# Replacements in an antibody Fv against an Arsenophonus PAS fold-4 protein

The starting design is an antibody Fv that sits across a helix and a stretch of loops on its target, a PAS fold-4 domain-containing protein from Arsenophonus. All structures here are predictions, and every effect on binding is computed from them rather than measured.

Target sequence, possibly one domain of the protein: MNDISINIIDSIIMMIENLDEPCGIKSINSEHIYMNNSARLFTNTPKNFSIEGKMDEAFPTTWSELFHELKEHDELTKIESSTMRVIEIDYWNGSSTLIPYISEKIPLLNKDKECIGVLWNAKKYSI

Starting Fv, numbered sequentially along each chain: VH: EVQLQQSGAELVKAGASVKLSCPASGLSISGHPMHWVKQRPEQGLEWIGRIRPVTGNTKFDPKFQGKATITADTSSNTAYLQLSSLTSEDTAVYYCARSEGGGFAYWGQGTTLTVSS VL: DIQMTQSSSSFSVSLGDRVTITCKATEDINKSLAWYQQKPGSAPRLLISGASTLQTGVPSRFSGSGSGKDYTLSITSLQTEDVATYYCQQHYLEPLTFGGGTKLEIK

The two are predicted to dock like this:
Amino acid sequence: MNDISINIIDSIIMMIENLDEPCGIKSINSEHIYMNNSARLFTNTPKNFSIEGKMDEAFPTTWSELFHELKEHDELTKIESSTMRVIEIDYWNGSSTLIPYISEKIPLLNKDKECIGVLWNAKKYSI
Amino acid sequence: EVQLQQSGAELVKAGASVKLSCPASGLSISGHPMHWVKQRPEQGLEWIGRIRPVTGNTKFDPKFQGKATITADTSSNTAYLQLSSLTSEDTAVYYCARSEGGGFAYWGQGTTLTVSS
Amino acid sequence: DIQMTQSSSSFSVSLGDRVTITCKATEDINKSLAWYQQKPGSAPRLLISGASTLQTGVPSRFSGSGSGKDYTLSITSLQTEDVATYYCQQHYLEPLTFGGGTKLEIK
């Protein structure tokens, strides 16, 4: 990873760390780089869980069983270099029932328009 | 080439404090936790704690709470470990390491700390 | 906190042997397990992450397996350069604890 890519990721971390919106960053290999506190709570990720370098299937959560689909979404985001929106249904935010949320997958592009990672967020499903 | 080039050996009196450094080259320390590991002579490895350099967020093994402080300076690409109120129990080799891919893929060469009475 | 136990602190081995080193966690760690090799005077070297993922540059005679609480590191056809101390470490929940180490010694 070159210095320019690292600076972009650092800036994104600083931007999202205190947001109430669940946000996280994955590398181009779909390995988790960062999840803000809202993302950890929303995804039912234990606060002590070591996320860095983990792929989705390593998480101690129900949604980790969807890792094939999540990786496909990451790959499409990278290949098309465009934002992908999907409805993800699981026990989000500690819910005892299945609930839908809109997941956005946003390609992080360097100056040469090369994808260096994926920013993701979760938004309430409305309408 | 990625290197974690730790500071040199230290001989320090009991009761004092010491600050060990881990400058990194060939990569930024941002985006990856930096860890510190203790190894006493003829003993195993002990995880001390880690820092997320960009946010400054830290976590320690409870055994080292109050003993260890971990900081980072992203502008100098360096992580630090400070040990306070030194005793003979603190005589050890101290490693810095960077996590990547579910393990500590990069290690410094270690800094030997000797605490004299 | 999760404790890691390596039941044997040392093994006496012969060149060419198949060696199996075990590591047990106090809780299910979902394969978030790393293995390190350490030779005297040197820093540890990561061999395996994720219980079974061999790191670049590590000889194929090394392999890892396991799930839940029980994990193993295997070395087939032991070489002289494999004489070292081996540590497991869980990467599941902080604090990221190590096993006590298993030292291989030539008979």

Heavy-chain Ser30, Val54 and Thr55 lie along the target helix carrying Asp10, Ile13, Met14 and Glu17, while heavy-chain Pro33 and Arg52 meet target Glu52. Light-chain CDR-L3 follows the target's loop residues from Asn48 to Lys54, largely through backbone hydrogen bonds. Each design is made from, and compared with, the best one so far, the incumbent.

## CDR-L1 and CDR-H1

Light-chain Ser32Thr leaves predicted binding essentially unchanged. Serine in this CDR-L1 position only grazes target Lys54, whereas threonine, with its extra methyl group, packs against it. Heavy-chain Arg52 also settles against target Tyr34. The added contact brings no clear benefit, and the starting design remains the incumbent.

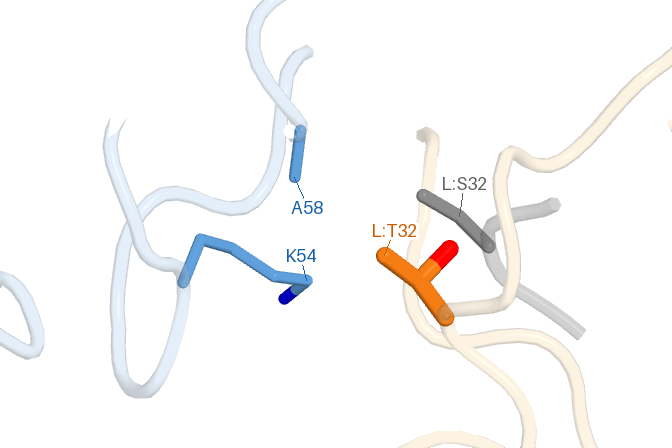
Light-chain Ser32Thr near target Lys54 and Ala58, with the old side chain in gray, the new one in orange and target residues in blue. Only one of the repeated predictions is pictured each time, with dashes for its possible hydrogen bonds; the description keeps to bonds found in a majority of the models.

With heavy-chain Ser28Asp and light-chain Ser32Ile together, computed binding drops sharply. The serines originally touch target Ile6 and, faintly, Lys54, but the new complex is too uncertain to read contacts from. A charge beside hydrophobic Ile6 could be costly, as could a larger, nonpolar side chain beside Lys54. The two effects cannot be separated, and neither replacement is kept.

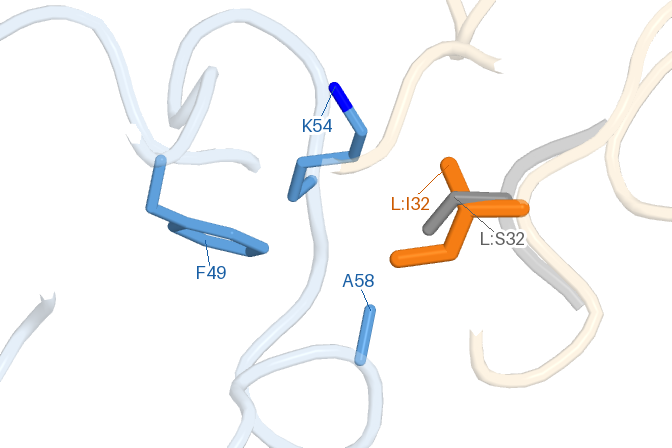
Light-chain Ser32Ile with target Phe49, Lys54 and Ala58.

## The target's loops and the adjoining strand

Heavy-chain Pro33His combined with light-chain Glu94Lys makes no real difference to predicted binding. Histidine hydrogen-bonds to target Glu52, where proline only packed. Lysine retains the backbone bond to target Asn48, packs against that residue and bonds to the backbone of Phe49, but it also brings a positive charge close to target Arg40.

Elsewhere, heavy-chain Gly31 and Arg52 gain hydrogen bonds, while heavy-chain Ser28 and light-chain Asn30 lose their contacts. Gains and losses may be cancelling, and the incumbent stays.

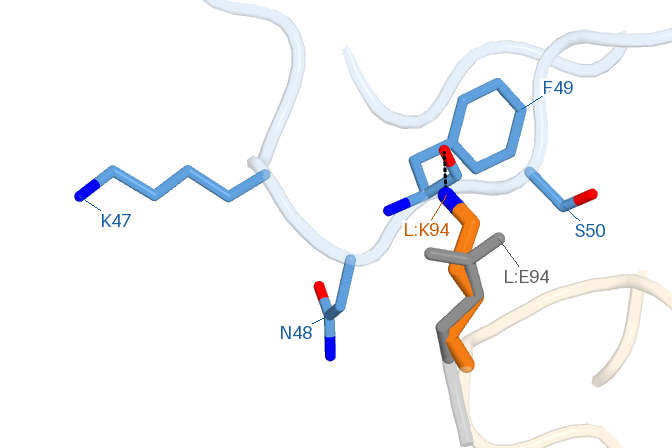
Light-chain Glu94Lys beside target Lys47, Asn48, Phe49 and Ser50.

Heavy-chain Gly101Arg, in CDR-H3, gives a predicted loss and is dropped. Arginine might seem a natural partner for nearby target Glu31, yet like glycine it only brushes Glu31 and Gly53, and no salt bridge forms. The contacts do not explain the loss, though the loop may depend on glycine's small size or backbone freedom.

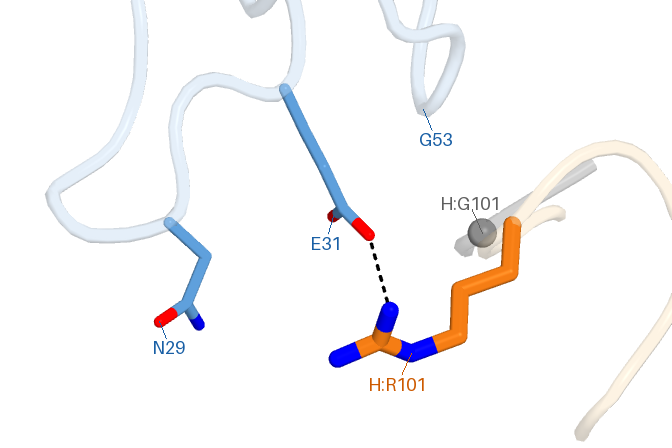
Heavy-chain Gly101Arg with target Asn29, Glu31 and Gly53.

Computed binding goes down with light-chain Glu94Leu. The backbone bond to target Asn48 survives, and leucine adds packing on that residue. Heavy-chain Arg52 also leaves the vicinity of target Arg40 and picks up contacts with target Ile33 and Tyr34. Nothing in these changes accounts for the result. A purely hydrocarbon side chain may simply suit this polar spot poorly, and Glu94 is retained.

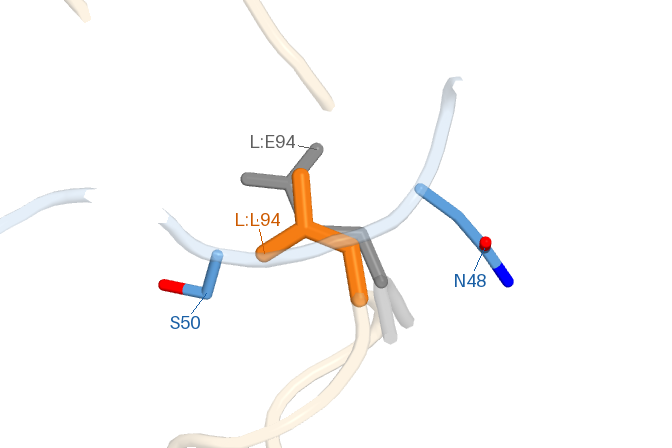
Light-chain Glu94Leu next to target Asn48 and Ser50.

## The helix and target Glu52

The design carrying heavy-chain Arg52Tyr and Val54Glu is predicted to bind far more weakly. In the incumbent, Arg52 forms a salt bridge with target Glu52, and Val54 rests on target Asp10, Ile13 and Met14. No reliable arrangement emerges for the new pair. Tyrosine cannot supply the positive charge, and glutamate would put an acid on a partly hydrophobic patch beside Asp10. Either could be responsible, and both are discarded.

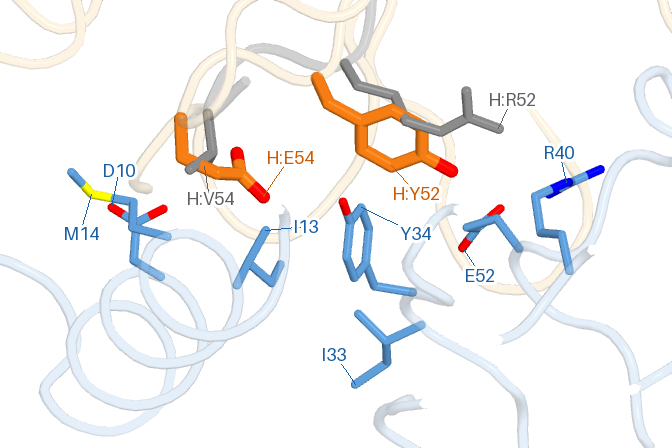
Heavy-chain Val54Glu and Arg52Tyr with target Asp10, Ile13, Met14, Ile33, Tyr34, Arg40 and Glu52.

Heavy-chain Pro33Asn improves predicted binding and becomes the incumbent. Proline packs on target Glu52 but has no backbone NH to donate. Asparagine keeps the packing and hydrogen-bonds to Glu52 through both backbone and side chain, which plausibly suits a carboxylate at an interface much better. Histidine also bonded here, but without the backbone bond and alongside a second replacement.

The neighbors adjust as well. Heavy-chain Gly31 gains a backbone bond to target Asp10. Heavy-chain Arg52 gives up its salt bridge and its proximity to target Arg40, instead bonding to the backbone of target Ile33 and packing on Tyr34. That salt bridge therefore appears dispensable once Asn33 engages the glutamate.

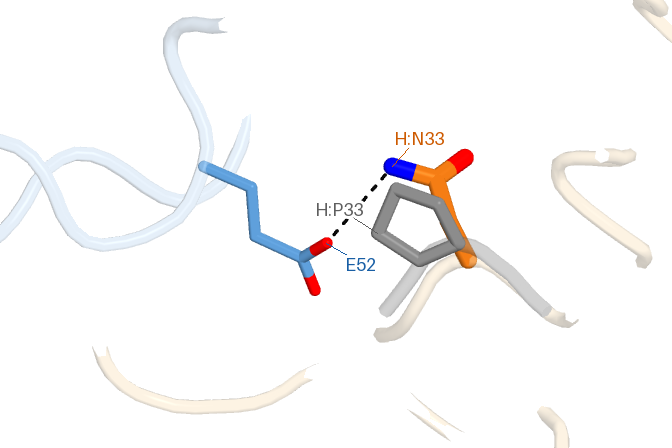
Heavy-chain Pro33Asn at target Glu52.

Predicted binding holds steady with heavy-chain Ser28Thr. Threonine packs on target Ile6 just as serine does, so this peripheral position seems to accept either small hydroxyl side chain. The incumbent keeps its serine.

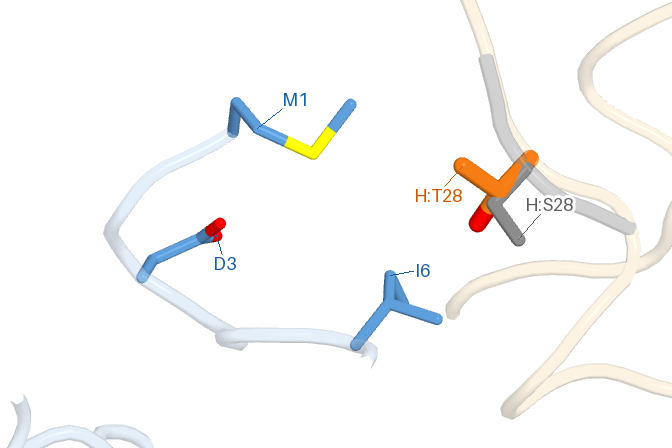
Heavy-chain Ser28Thr near target Met1, Asp3 and Ile6.

## CDR-H1 and CDR-L3

Pairing heavy-chain Ile29Phe with light-chain His91Asn produces a predicted gain, and both are carried forward. Neither isoleucine nor phenylalanine at heavy-chain position 29 makes lasting contact with the target. Light-chain Asn91 makes the same backbone bond to target Lys54 that histidine did.

The visible difference is that heavy-chain His32 now packs on target Ile33. Phenylalanine might reshape CDR-H1 from within, or the smaller asparagine might let the Fv seat better. The effect looks indirect, and the credit belongs to the pair.

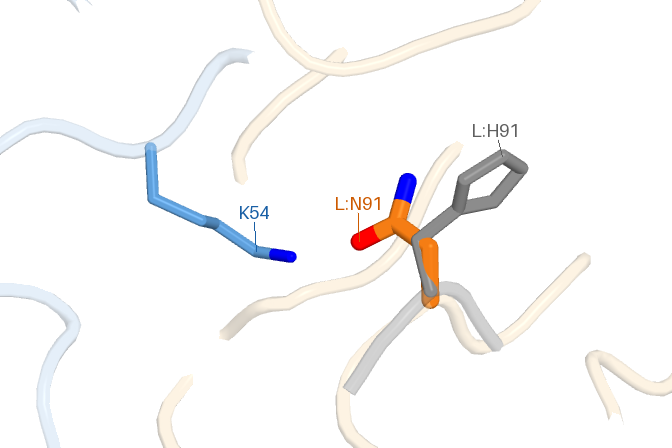
Light-chain His91Asn beside target Lys54.

## CDR-H2 and its neighbors

Heavy-chain Arg52Lys with heavy-chain Ser99Lys causes a large predicted loss, so the incumbent stands. Lys52 still packs on target Tyr34 but lacks arginine's hydrogen bond to the backbone of target Ile33. Lys99 keeps serine's packing on target Glu52 and adds a bond to target Ser50, without forming a salt bridge. Preserving the charge at position 52 may not substitute for the guanidinium group, or a long side chain may crowd position 99.

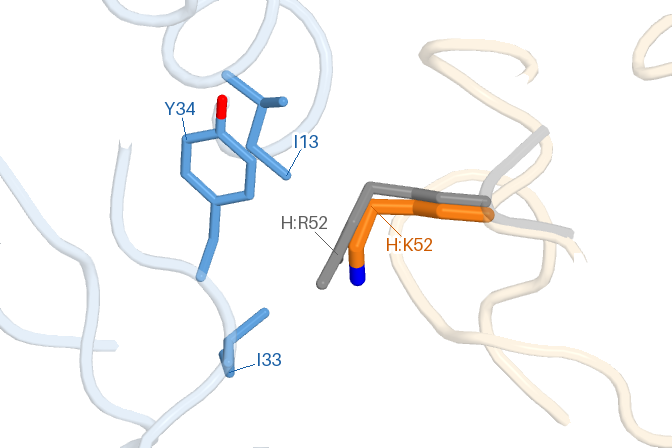
Heavy-chain Arg52Lys with target Ile13, Ile33 and Tyr34.

Heavy-chain Ser30Tyr plus heavy-chain Val54Arg is computed to be strongly unfavorable. Tyrosine trades serine's hydrogen bond to target Asp10 for packing on target Asn7. Arginine touches only target Met14, losing valine's contacts with Asp10 and Ile13, and heavy-chain His32 comes off target Ile33. Compact side chains probably let these loops lie close to the helix, although neither replacement is tested alone. Both are rejected.

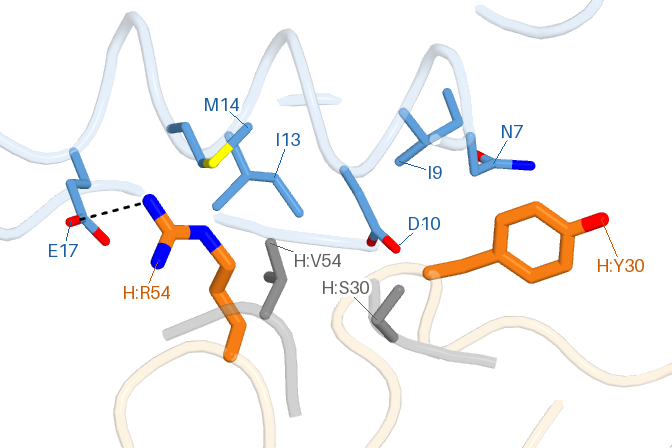
Heavy-chain Val54Arg and Ser30Tyr along target Asn7, Ile9, Asp10, Ile13, Met14 and Glu17.

Predicted binding is reduced when heavy-chain Val54Thr accompanies heavy-chain Gly101Trp. Threonine preserves valine's packing and adds a hydrogen bond to target Asp10. Tryptophan, replacing a glycine that hardly reaches the target, packs on target Asn29 and makes a backbone bond to Glu31. Heavy-chain Lys59 also bonds to target Asn48.

These additions give no explanation for the decline. The earlier arginine result makes losing Gly101 a suspect, but a hydroxyl against target Ile13 and Met14 could also carry a cost. The incumbent is unchanged.

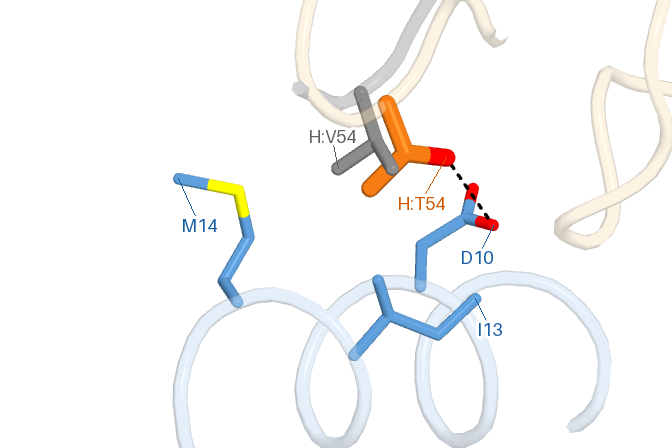
Heavy-chain Val54Thr against target Asp10, Ile13 and Met14.

## CDR-L3 along target Asn48 and Phe49

Light-chain Glu94Leu, now made on the current incumbent, lowers computed binding and is set aside. Leucine packs on target Asn48 and keeps the backbone-to-backbone bond, but a further bond from the light-chain backbone to Asn48 disappears. So does the packing of heavy-chain His32 on target Ile33. The same result in both backgrounds suggests a preference for a polar side chain, which also fits the tolerated design containing lysine here.

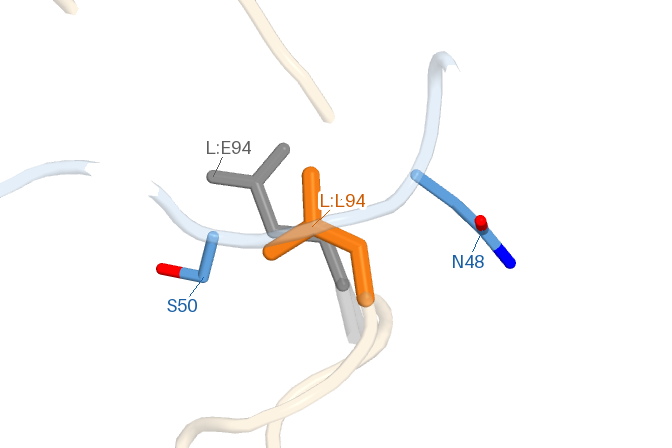
Light-chain Glu94Leu with target Asn48 and Ser50.

Light-chain Leu93Phe is computed to be about neutral. Leucine packs on target Asn48 and Phe49, and the ring extends that reach to target Pro46 and Pro60. Heavy-chain His32 and Lys59 also gain contacts, with target Glu52 and Asn48 respectively. The site apparently has room for either hydrophobic residue, and leucine stays.

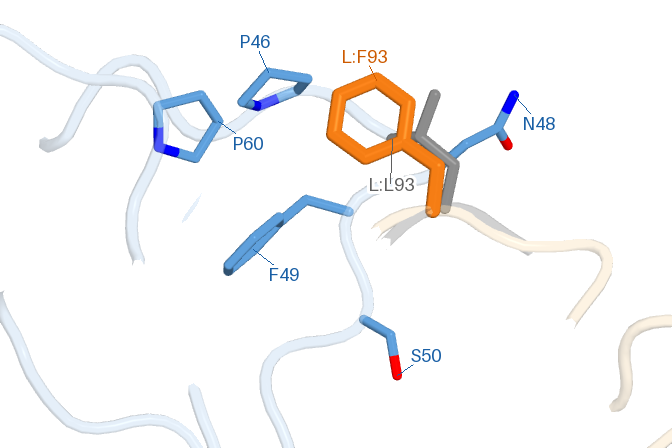
Light-chain Leu93Phe among target Pro46, Asn48, Phe49, Ser50 and Pro60.

## What the predictions favor

The best design overall carries heavy-chain Ile29Phe and Pro33Asn with light-chain His91Asn. Its interface is confidently modelled, and it is predicted to bind much more tightly than the starting Fv.

Final sequence: VH: EVQLQQSGAELVKAGASVKLSCPASGLSFSGHNMHWVKQRPEQGLEWIGRIRPVTGNTKFDPKFQGKATITADTSSNTAYLQLSSLTSEDTAVYYCARSEGGGFAYWGQGTTLTVSS VL: DIQMTQSSSSFSVSLGDRVTITCKATEDINKSLAWYQQKPGSAPRLLISGASTLQTGVPSRFSGSGSGKDYTLSITSLQTEDVATYYCQQNYLEPLTFGGGTKLEIK

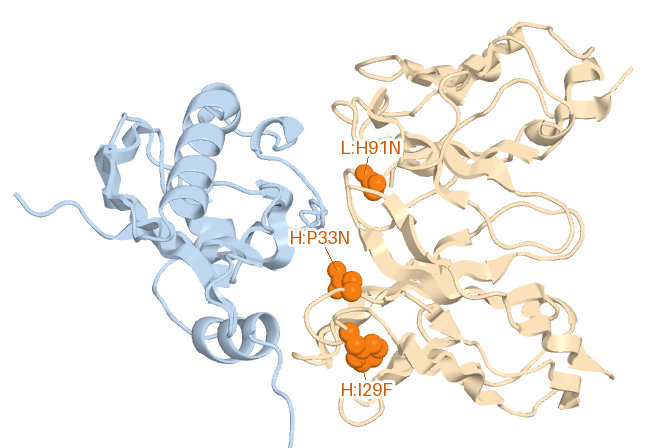
The whole final complex, with the target in pale blue, the Fv in pale orange and side chains that differ from the start as orange spheres.

At target Glu52, the predictions favor compact hydrogen-bond donors: heavy-chain Asn33, supported by His35, with a small Ser99 alongside. On the helix they favor heavy-chain Ser30 and Gly31 bonding to target Asp10, and a small hydrophobic Val54 over target Ile13 and Met14. Heavy-chain Arg52 and His32 cover the strand at target Ile33 and Tyr34. Heavy-chain Phe29 and light-chain Asn91 are favored as a pair.

Along the target's loops, the modelled interface rests on backbone bonds from light-chain positions 91, 92 and 94. Light-chain Tyr92 packs on target Phe49 and Pro60, position 93 takes leucine or phenylalanine, and position 94 appears best kept polar.

The predictions argue against leucine at light-chain 94 and arginine at heavy-chain 101. Less conclusively, since these come only from paired replacements, they disfavor charge at heavy-chain 54, bulk at heavy-chain 30 or 99, and giving up heavy-chain Arg52. Extra packing alone is a poor guide on this target, as it often comes with no predicted gain.